Interviewer: What makes this site chemically awkward for a binder?

Designer: It is a greasy surface with charges at its edges. Prolines, aromatics and aliphatics need close packing, while aspartates, a lysine and exposed backbone need polar partners. A nanobody has to satisfy both kinds of surface at once.

Interviewer: The target is the (S)-ureidoglycine aminohydrolase cupin domain-containing protein from leotiomyceta, possibly one domain of it. Here are the two sequences.

Target: MPCGQGNDTGSSEPNTVPYGSWESFPEQPFPMYAGTKSIIYRSADGKVVVGMLREKGKDTLVWPVDEFLFVTQGTIHIEVHGGESFTLGKGDLMVMKKGQTITFDCSEDFANVAVFMDLEDKVTLV
Starting nanobody: QVQLVETGGGLVQPGGSLRLSCTASGFLLDDYINTWYRQAPGKQRELVAVISGSRGKTNYTDSVRGRFTISRDNTKNMVYLQMNSLKPEDTAVYYCNVWLSDSWGQGTQVTVSS

Predicted complex (target, then binder):
């Protein structure tokens, strides 16, 4: 398959795979945190979404789904309420758990690949 | 169970205004990113406006910027979408949600026609 095959809404097709450099997938505006998104994969049941996101800014949220996050560029500072605080850079990863309250602070150039998962409901990343 | 209910839709003429309301039960809206989406017949659901978590920063898709305003009243646990200078292309079912959630309500119909 060629590089940059993103937005594959049929990625549950048994004989196709999306693959490529994390930067090679088509980007669309993502108005949250002045960012962009690329959808790499959606499972057929909607419970798993894989994306690449560029985000900046700071906020505190309750996480509505589980999220695996892998930093590809820049930094993100994390404060897990009731837990630890730490900073992640390129090559670092974490899992945010559904229901956690997390304060995050992204560098201006922050980018990550994320897997959003919800075992009970579909994940909506539009 | 997370429940979100949209109200305030209707029929308006081009150039008119509407205010949509979103009520939530079972959780606090200011713990989450609150979103408005819309879906026109035969089109994909698209993000319209967001208001971020505890700090309340707002953003909009380009086609509505300057015409629509998202706001939140944390004491009433409500989110609003004020829609001004409405155009026929704004005709859609409007949904509120929280970011990443798949807890869609029935939505509220907005129809802009002369």
């Amino acid at each position: 398959m060629p590089c940059g095959q993103g937005n594959d809404t049929g990625s549950s097709e048994p004989n196709t795979v999306p693959y490529g450099s994390w930067e090679s997938f088509p980007e669309q505006p993502f108005p949250m945190y002045a960012g962009t998104k690329s959808i790499i994969y959606r499972s057929a049941d909607g419970k798993v979404v894989v994306g690449m996101l560029r985000e900046k800014g700071k906020d505190t949220l309750v996480w509505p789904v589980d999220e695996f996050l892998f930093v590809t560029q820049g930094t993100i500072h994390i404060e897990v309420h009731g837990g630890e605080s730490f900073t992640l850079g390129k090559g670092d990863l974490m899992v945010m758990k559904k229901g956690q309250t997390i304060t995050f602070d992204c560098s201006e150039d922050f980018a990550n690949v994320a897997v959003f998962m919800d075992l009970e409901d579909k994940v909506t990343l539009v | 169970q997370v429940q979100l209910v949209e109200t305030g839709g209707g029929l308006v003429q081009p150039g008119g205004s509407l205010r949509l309301s979103c009520t939530a039960s079972g959780f606090l809206l200011d713990d989450y990113i609150n979103t408005w989406y819309r879906q026109a017949p035969g089109k994909q659901r698209e993000l319209v406006a967001v208001i971020s978590g505890s700090r309340g920063k707002t953003n909009y898709t380009d086609s509505v910027r300057g015409r629509f305003t998202i706001s939140r009243d944390n004491t009433k646990n409500m989110v609003y979408l004020q829609m001004n200078s409405l155009k026929p292309e704004d005709t859609a079912v409007y949904y509120c949600n929280v970011w990443l959630s798949d807890s869609w309500g029935q939505g509220t119909q907005v129809t802009v026609s002369s």

Designer: Numbering is sequential along each chain, not an antibody scheme. Every structure and every binding outcome here is computed; none has been measured, so whether any of these designs really binds is unknown. The starting nanobody is the first incumbent, and a mutant replaces it only when predicted to bind better.

Interviewer: Can I order S54→P, in CDR2, without worrying about losing binding?

Designer: No, predicted binding drops sharply, and the incumbent stays. S54 only grazes the target's D59 and T60, so lost contacts can't explain much. Proline is rigid and lacks a backbone N–H, so it may disturb the loop. The model can't place P54 with confidence.

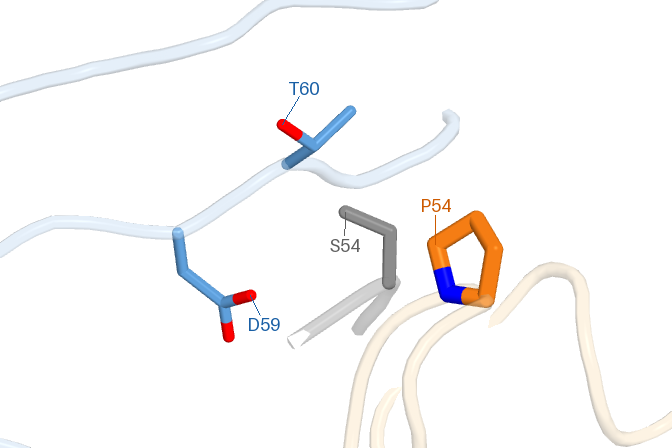
Close-up of S54→P, with the old side chain gray, the new one orange and target residues D59 and T60 blue. Throughout, dashed lines are the polar contacts of just the one model drawn; the text goes by what most predictions agree on, which may be fewer bonds.

Interviewer: Hey, S52→T+D102→S, one in CDR2 and one in CDR3: good idea or bad idea for binding?

Designer: Neither, really. Predicted binding holds about steady, so the incumbent stays. T52 keeps S52's packing on target Y33 and its hydrogen bond to D59, probably because threonine retains the hydroxyl. D102 packs on K122 and hydrogen-bonds to T124; S102 still packs on K122 but bonds to that residue's backbone instead.

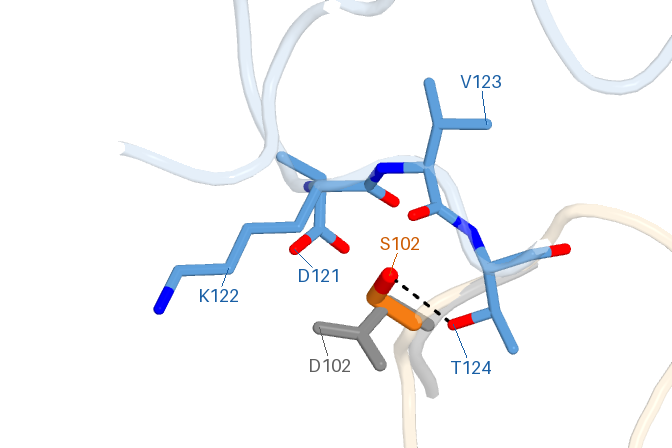
Close-up of D102→S, with target residues D121, K122, V123 and T124.

Interviewer: Assess whether G53→N, in CDR2, damages binding to the target.

Designer: It does; binding is predicted to suffer badly, and the incumbent stays. G53 uses its backbone to hydrogen-bond D59. Asparagine adds a side chain where glycine has none, and crowding is a plausible reason for the loss. No reliable position emerges for N53.

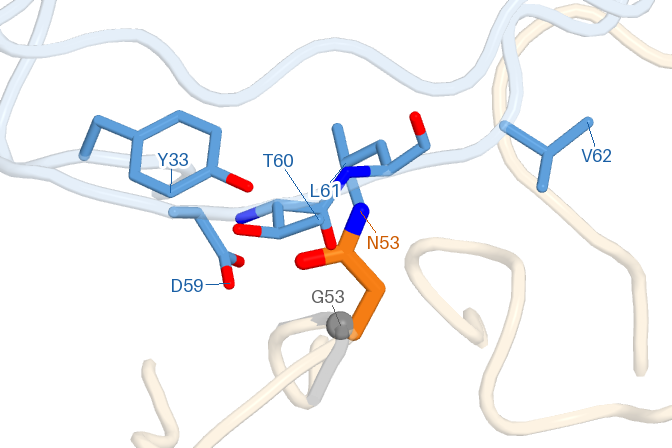
G53→N laid onto the earlier design's pose, with target residues including Y33, D59 and L61.

Interviewer: Can I order Y32→W+N59→V, in CDR1 and CDR2, without worrying about losing binding?

Designer: No, the predictions show a large drop, and the incumbent stays. Y32 packs on target V62 and P64, while N59 packs on P31 and its side chain hydrogen-bonds to P31's backbone. Valine's side chain can't make that bond, which may contribute, but the mutations aren't separated. Neither new residue is placed confidently.

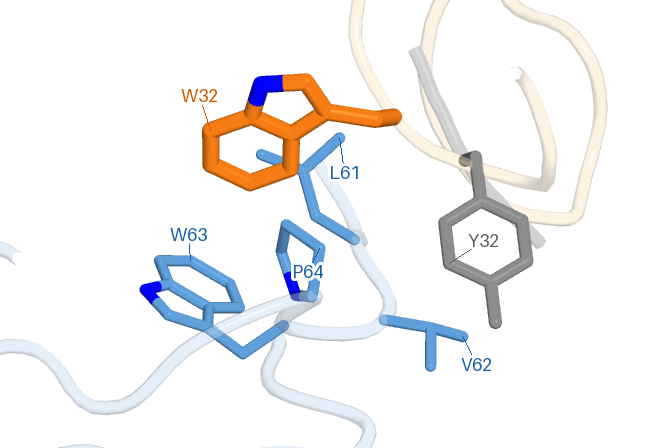
Close-up of Y32→W, with target residues L61, V62, W63 and P64.

Interviewer: Hey, D31→P+L100→G, in CDR1 and CDR3: good idea or bad idea for binding?

Designer: Bad idea; predicted binding falls a long way, and the incumbent stays. D31 packs on V62 and shares a backbone-to-backbone hydrogen bond with it. L100 packs on P64, V65, F116 and L125, and its backbone bonds with T124's. Glycine has no side chain to fill that greasy contact, a likely problem, though this mutant alone can't divide the blame.

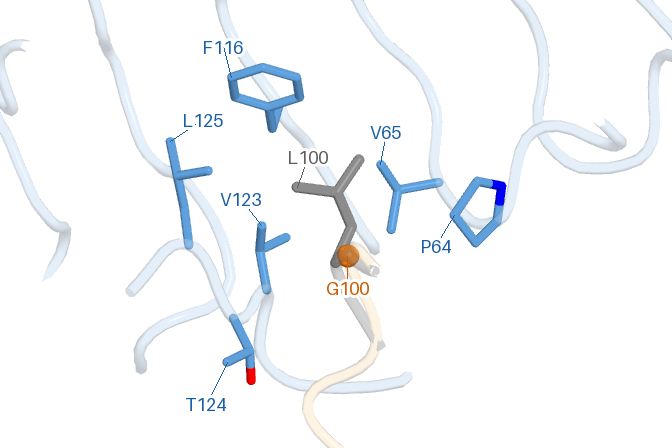
L100→G laid onto the earlier design's pose, with target residues including P64, V65, F116 and L125.

Interviewer: Assess whether D31→I+Y32→F, both in CDR1, damages binding to the target.

Designer: It does; the predicted loss is large, and the incumbent stays. The contacts don't explain its size. D31's hydrogen bond to V62 runs through backbone, and Y32 is recorded only as packing on V62 and P64, which phenylalanine might be expected to manage. With neither new residue confidently placed, I'd leave the cause open.

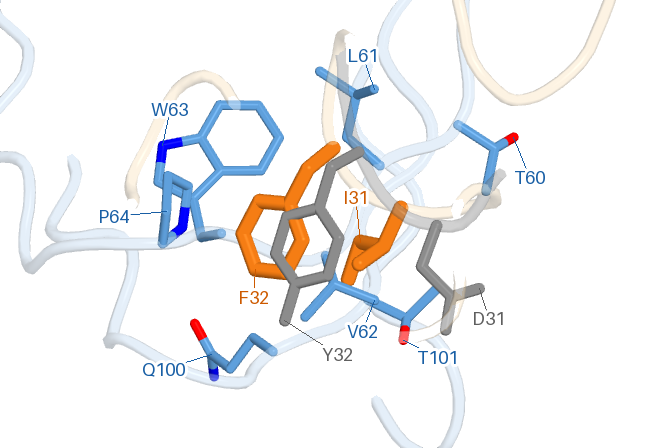
D31→I and Y32→F laid onto the earlier design's pose, with target residues including V62, P64 and T101.

Interviewer: Can I order L100→G by itself without worrying about losing binding?

Designer: No, binding is again predicted to drop sharply, and the incumbent stays. This isolates the CDR3 mutation: losing the leucine is enough for a large predicted penalty, whatever D31→P adds. The inference is simple: glycine leaves the surface formed by P64, V65, F116 and L125 without a greasy partner.

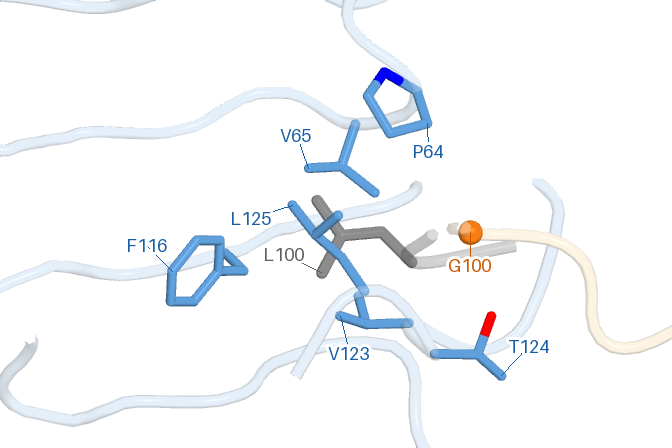
Close-up of L100→G alone, with target residues including P64, V65, F116 and L125.

Interviewer: Hey, S54→K, in CDR2: good idea or bad idea for binding?

Designer: Good idea; predicted affinity rises, and this mutant becomes the incumbent. S54's light touch on D59 and T60 gives way to K54 packing on T60. The longer side chain reaches more surface, and its positive charge probably suits the neighborhood of acidic D59, although no salt bridge is seen.

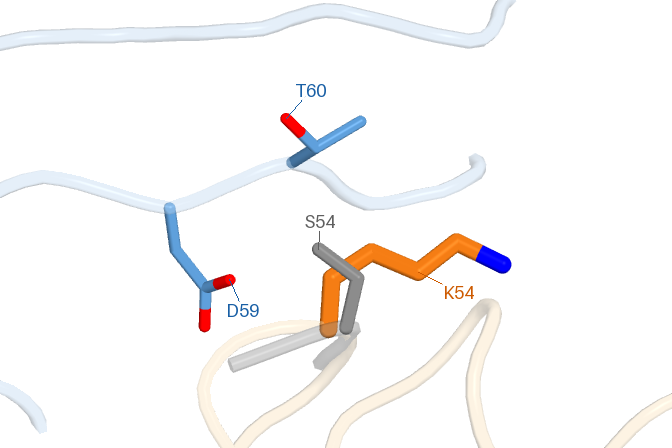
Close-up of S54→K, with target residues D59 and T60.

Interviewer: Assess whether V50→T+S52→N, both in CDR2, damages binding to the target.

Designer: It does; binding is predicted to be far weaker, and the K54 incumbent stays. V50 packs on M32, and S52 hydrogen-bonds to D59. Threonine is more polar than valine, so it may suit M32 less well, but the pair can't be untangled. The model settles on no dependable position for either replacement.

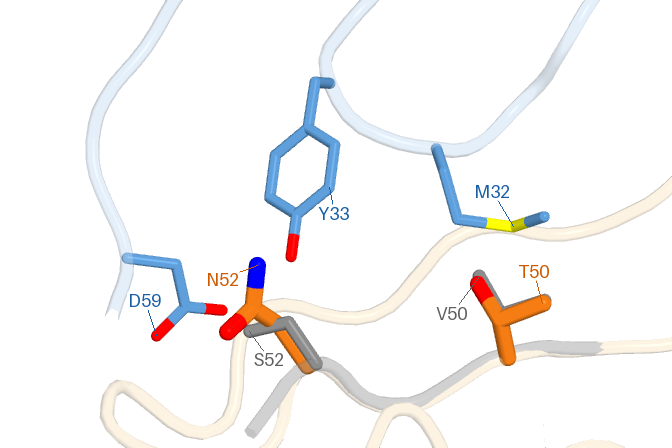
V50→T and S52→N laid onto the earlier design's pose, with target residues M32, Y33 and D59.

Interviewer: Can I order N59→W+L100→V, in CDR2 and CDR3, without worrying about losing binding?

Designer: No, a large drop is predicted, and the incumbent stays. W59 still packs on P31 but loses the hydrogen bond to its backbone. V100 keeps only P64, giving up V65, F116, L125 and the backbone bond with T124. Framework W104 also loses its packing on T124. Valine is shorter than leucine, which may explain part of this.

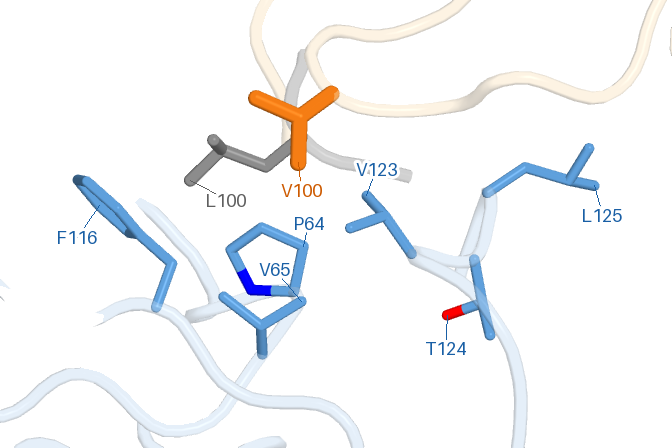
Close-up of L100→V, with target residues including P64, V65, F116 and L125.

Interviewer: Hey, D31→W+V50→A, in CDR1 and CDR2: good idea or bad idea for binding?

Designer: Bad idea; predicted binding drops, though less drastically than in the last mutant, and the incumbent stays. W31 keeps both the backbone bond and the packing at V62, and adds T101. A50 still packs on M32. Alanine offers less greasy surface than valine, which might cost something, but the contacts don't really account for the result.

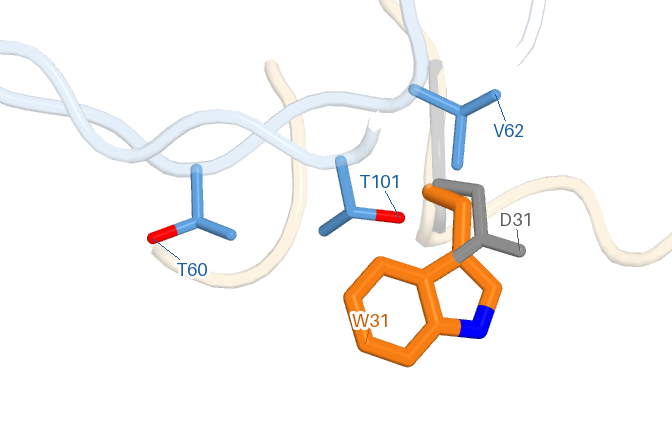
Close-up of D31→W, with target residues T60, V62 and T101.

Interviewer: Assess whether R55→A+D102→S, in CDR2 and CDR3, damages binding to the target.

Designer: It doesn't; predicted binding improves, and this mutant becomes the incumbent. R55 packs on D59; A55 does too, and adds a hydrogen bond from its backbone. S102 still packs on K122, now bonding to that residue's backbone and to D121. Removing an acidic side chain near D121 may help. V50, K54 and W99 also gain contacts, on P31, T60 and F116. The credit belongs to the pair.

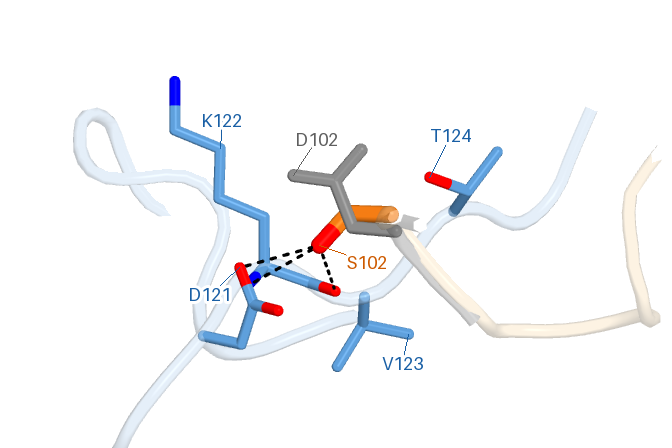
Close-up of D102→S, with target residues D121, K122, V123 and T124.

Interviewer: Can I order I33→V+G53→A, in CDR1 and CDR2, without worrying about losing binding?

Designer: Yes, binding is predicted to improve, and this becomes the incumbent. I33 packs on M32, Y33 and L61; V33 keeps the first two. A53 preserves the backbone bond to D59 and packs on L61 itself, so its small methyl may replace the contact the shorter valine gives up. S52 loses its hydrogen bond to D59, yet the pair still comes out ahead.

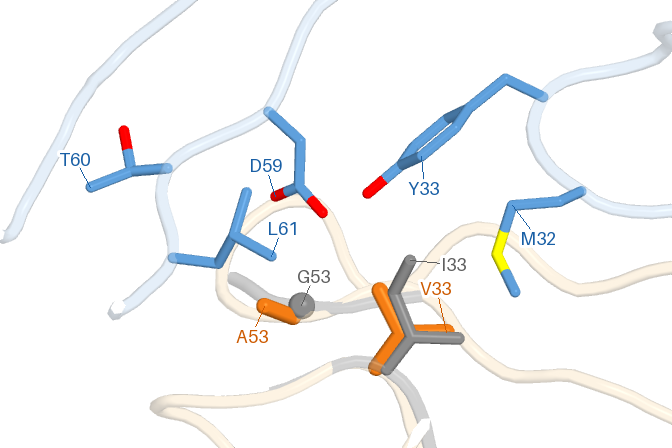
Close-up of I33→V and G53→A, with target residues including M32, Y33, D59 and L61.

Interviewer: Hey, V33→I+S52→T, in CDR1 and CDR2: good idea or bad idea for binding?

Designer: Neither, really. Binding is predicted to stay about level, so the incumbent stays. I33 regains L61 while keeping M32 and Y33, T52 packs on Y33 as S52 does, and S102 gains a bond to T124's backbone. Both swaps are conservative in size and polarity, which fits a flat result, even if the extra contacts bring no clear gain.

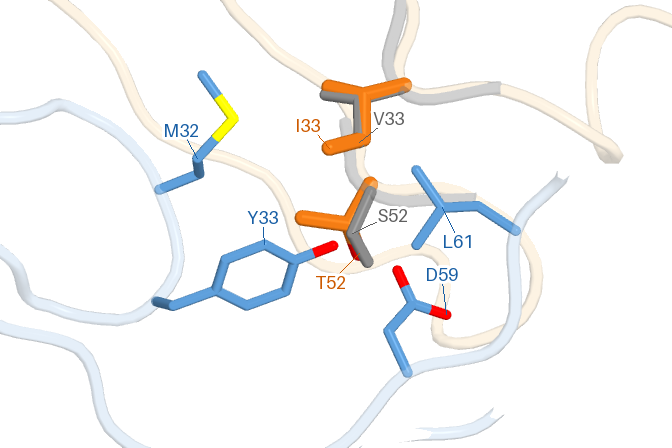
Close-up of V33→I and S52→T, with target residues M32, Y33, D59 and L61.

Interviewer: Assess whether A53→N+L100→S, in CDR2 and CDR3, damages binding to the target.

Designer: It does; a severe loss is predicted, and the incumbent stays. A53 packs on L61 and bonds to D59 through its backbone, while L100 covers P64, V65, F116 and L125. Serine is small and polar, a poor match for that greasy surface. Both replacements lack a trustworthy position, and their effects can't be separated.

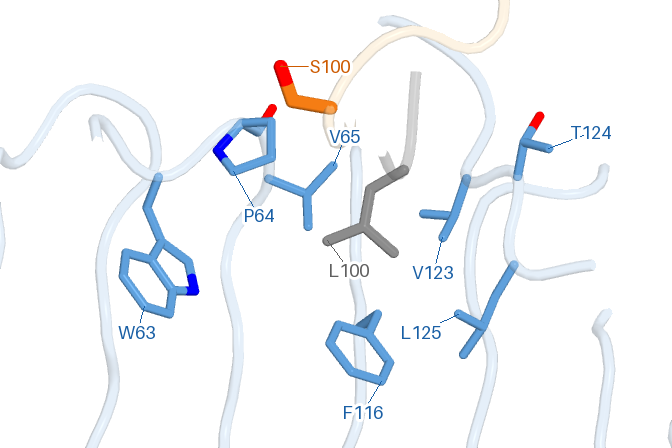
L100→S laid onto the earlier design's pose, with target residues including P64, V65, F116 and L125.

Interviewer: Can I order S52→L+A53→H, side by side in CDR2, without worrying about losing binding?

Designer: No, predicted binding falls heavily, and the incumbent stays. S52 packs on Y33, and A53 sits against L61 and D59. Both replacements are much larger, so crowding is the likely trouble. The model finds no convincing position for either, and doesn't say which matters more.

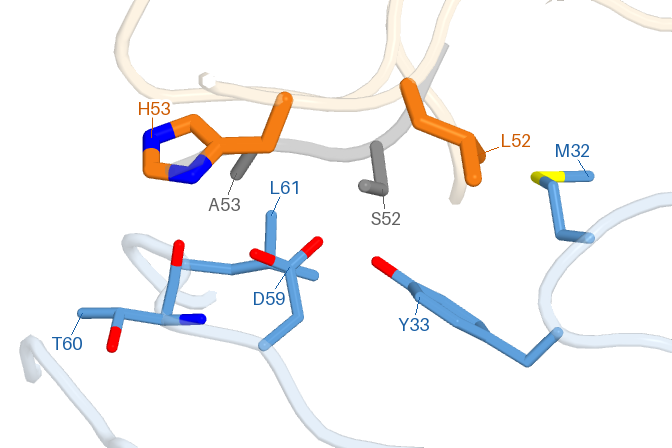
Close-up of S52→L and A53→H, with target residues including M32, Y33, D59 and L61.

Interviewer: Hey, D31→E+L100→F, in CDR1 and CDR3: good idea or bad idea for binding?

Designer: Bad idea; binding is predicted to drop, though not as severely as in the last mutant, and the incumbent stays. E31 keeps D31's contacts with V62. F100 keeps all of L100's and adds V123. Elsewhere V33 loses Y33, N59 loses its packing on P31, and S102 loses its bond to T124. Phenylalanine's bulk may shift the neighbors, but that is only an inference.

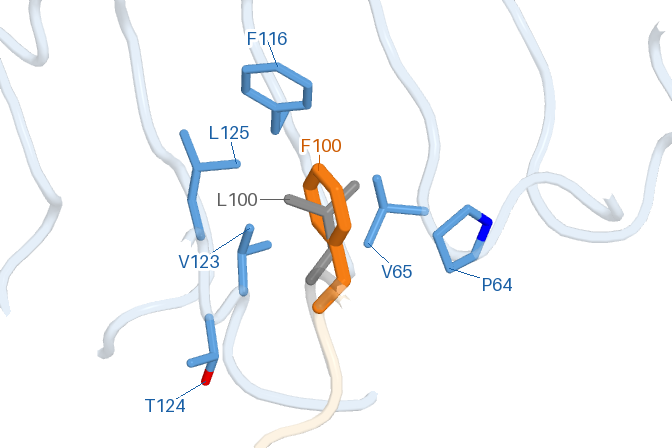
Close-up of L100→F, with target residues including P64, V65, F116, V123 and L125.

Interviewer: So which design finishes as the overall best?

Designer: The incumbent carrying I33→V, G53→A, S54→K, R55→A and D102→S. It is predicted to bind far better than the starting nanobody.

Final nanobody: QVQLVETGGGLVQPGGSLRLSCTASGFLLDDYVNTWYRQAPGKQRELVAVISAKAGKTNYTDSVRGRFTISRDNTKNMVYLQMNSLKPEDTAVYYCNVWLSSSWGQGTQVTVSS

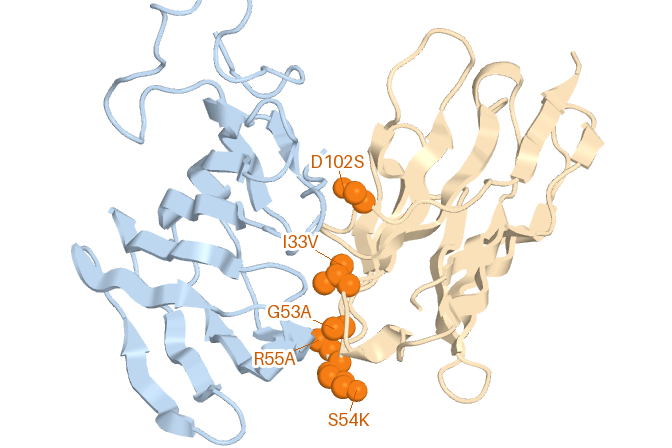
The whole final complex, target pale blue and nanobody pale orange, with the side chains that differ from the start as orange spheres.

Interviewer: What does this target want from a binder?

Designer: The predictions favor a greasy center with compact or polar residues around it. L100 is the clearest anchor: it fills the surface of P64, V65, F116 and L125, and removing its side chain is costly by itself. Valine, serine and phenylalanine also appear only in losing mutants, though always with a partner mutation.

In CDR2, keep position 53 tiny. Asparagine alone is heavily penalized there, while alanine appears in a winning pair. At 54, lysine helps and proline hurts, each tested alone. Near D59, A55 looks at least acceptable. Position 52 tolerates serine or threonine; asparagine and leucine appear only in losing pairs.

D31, Y32, V50 and N59 are best left alone, with some doubt, because every replacement came in a losing pair. They serve V62, P64, M32 and P31. Position 33 accepts valine or isoleucine against M32 and Y33, and serine at 102 suits the polar edge at D121, K122 and T124.

W99, S101 and W104 also touch the target but were never mutated, so their importance is untested. Above all, avoid shrinking L100, putting bulk at 53 or placing proline at 54.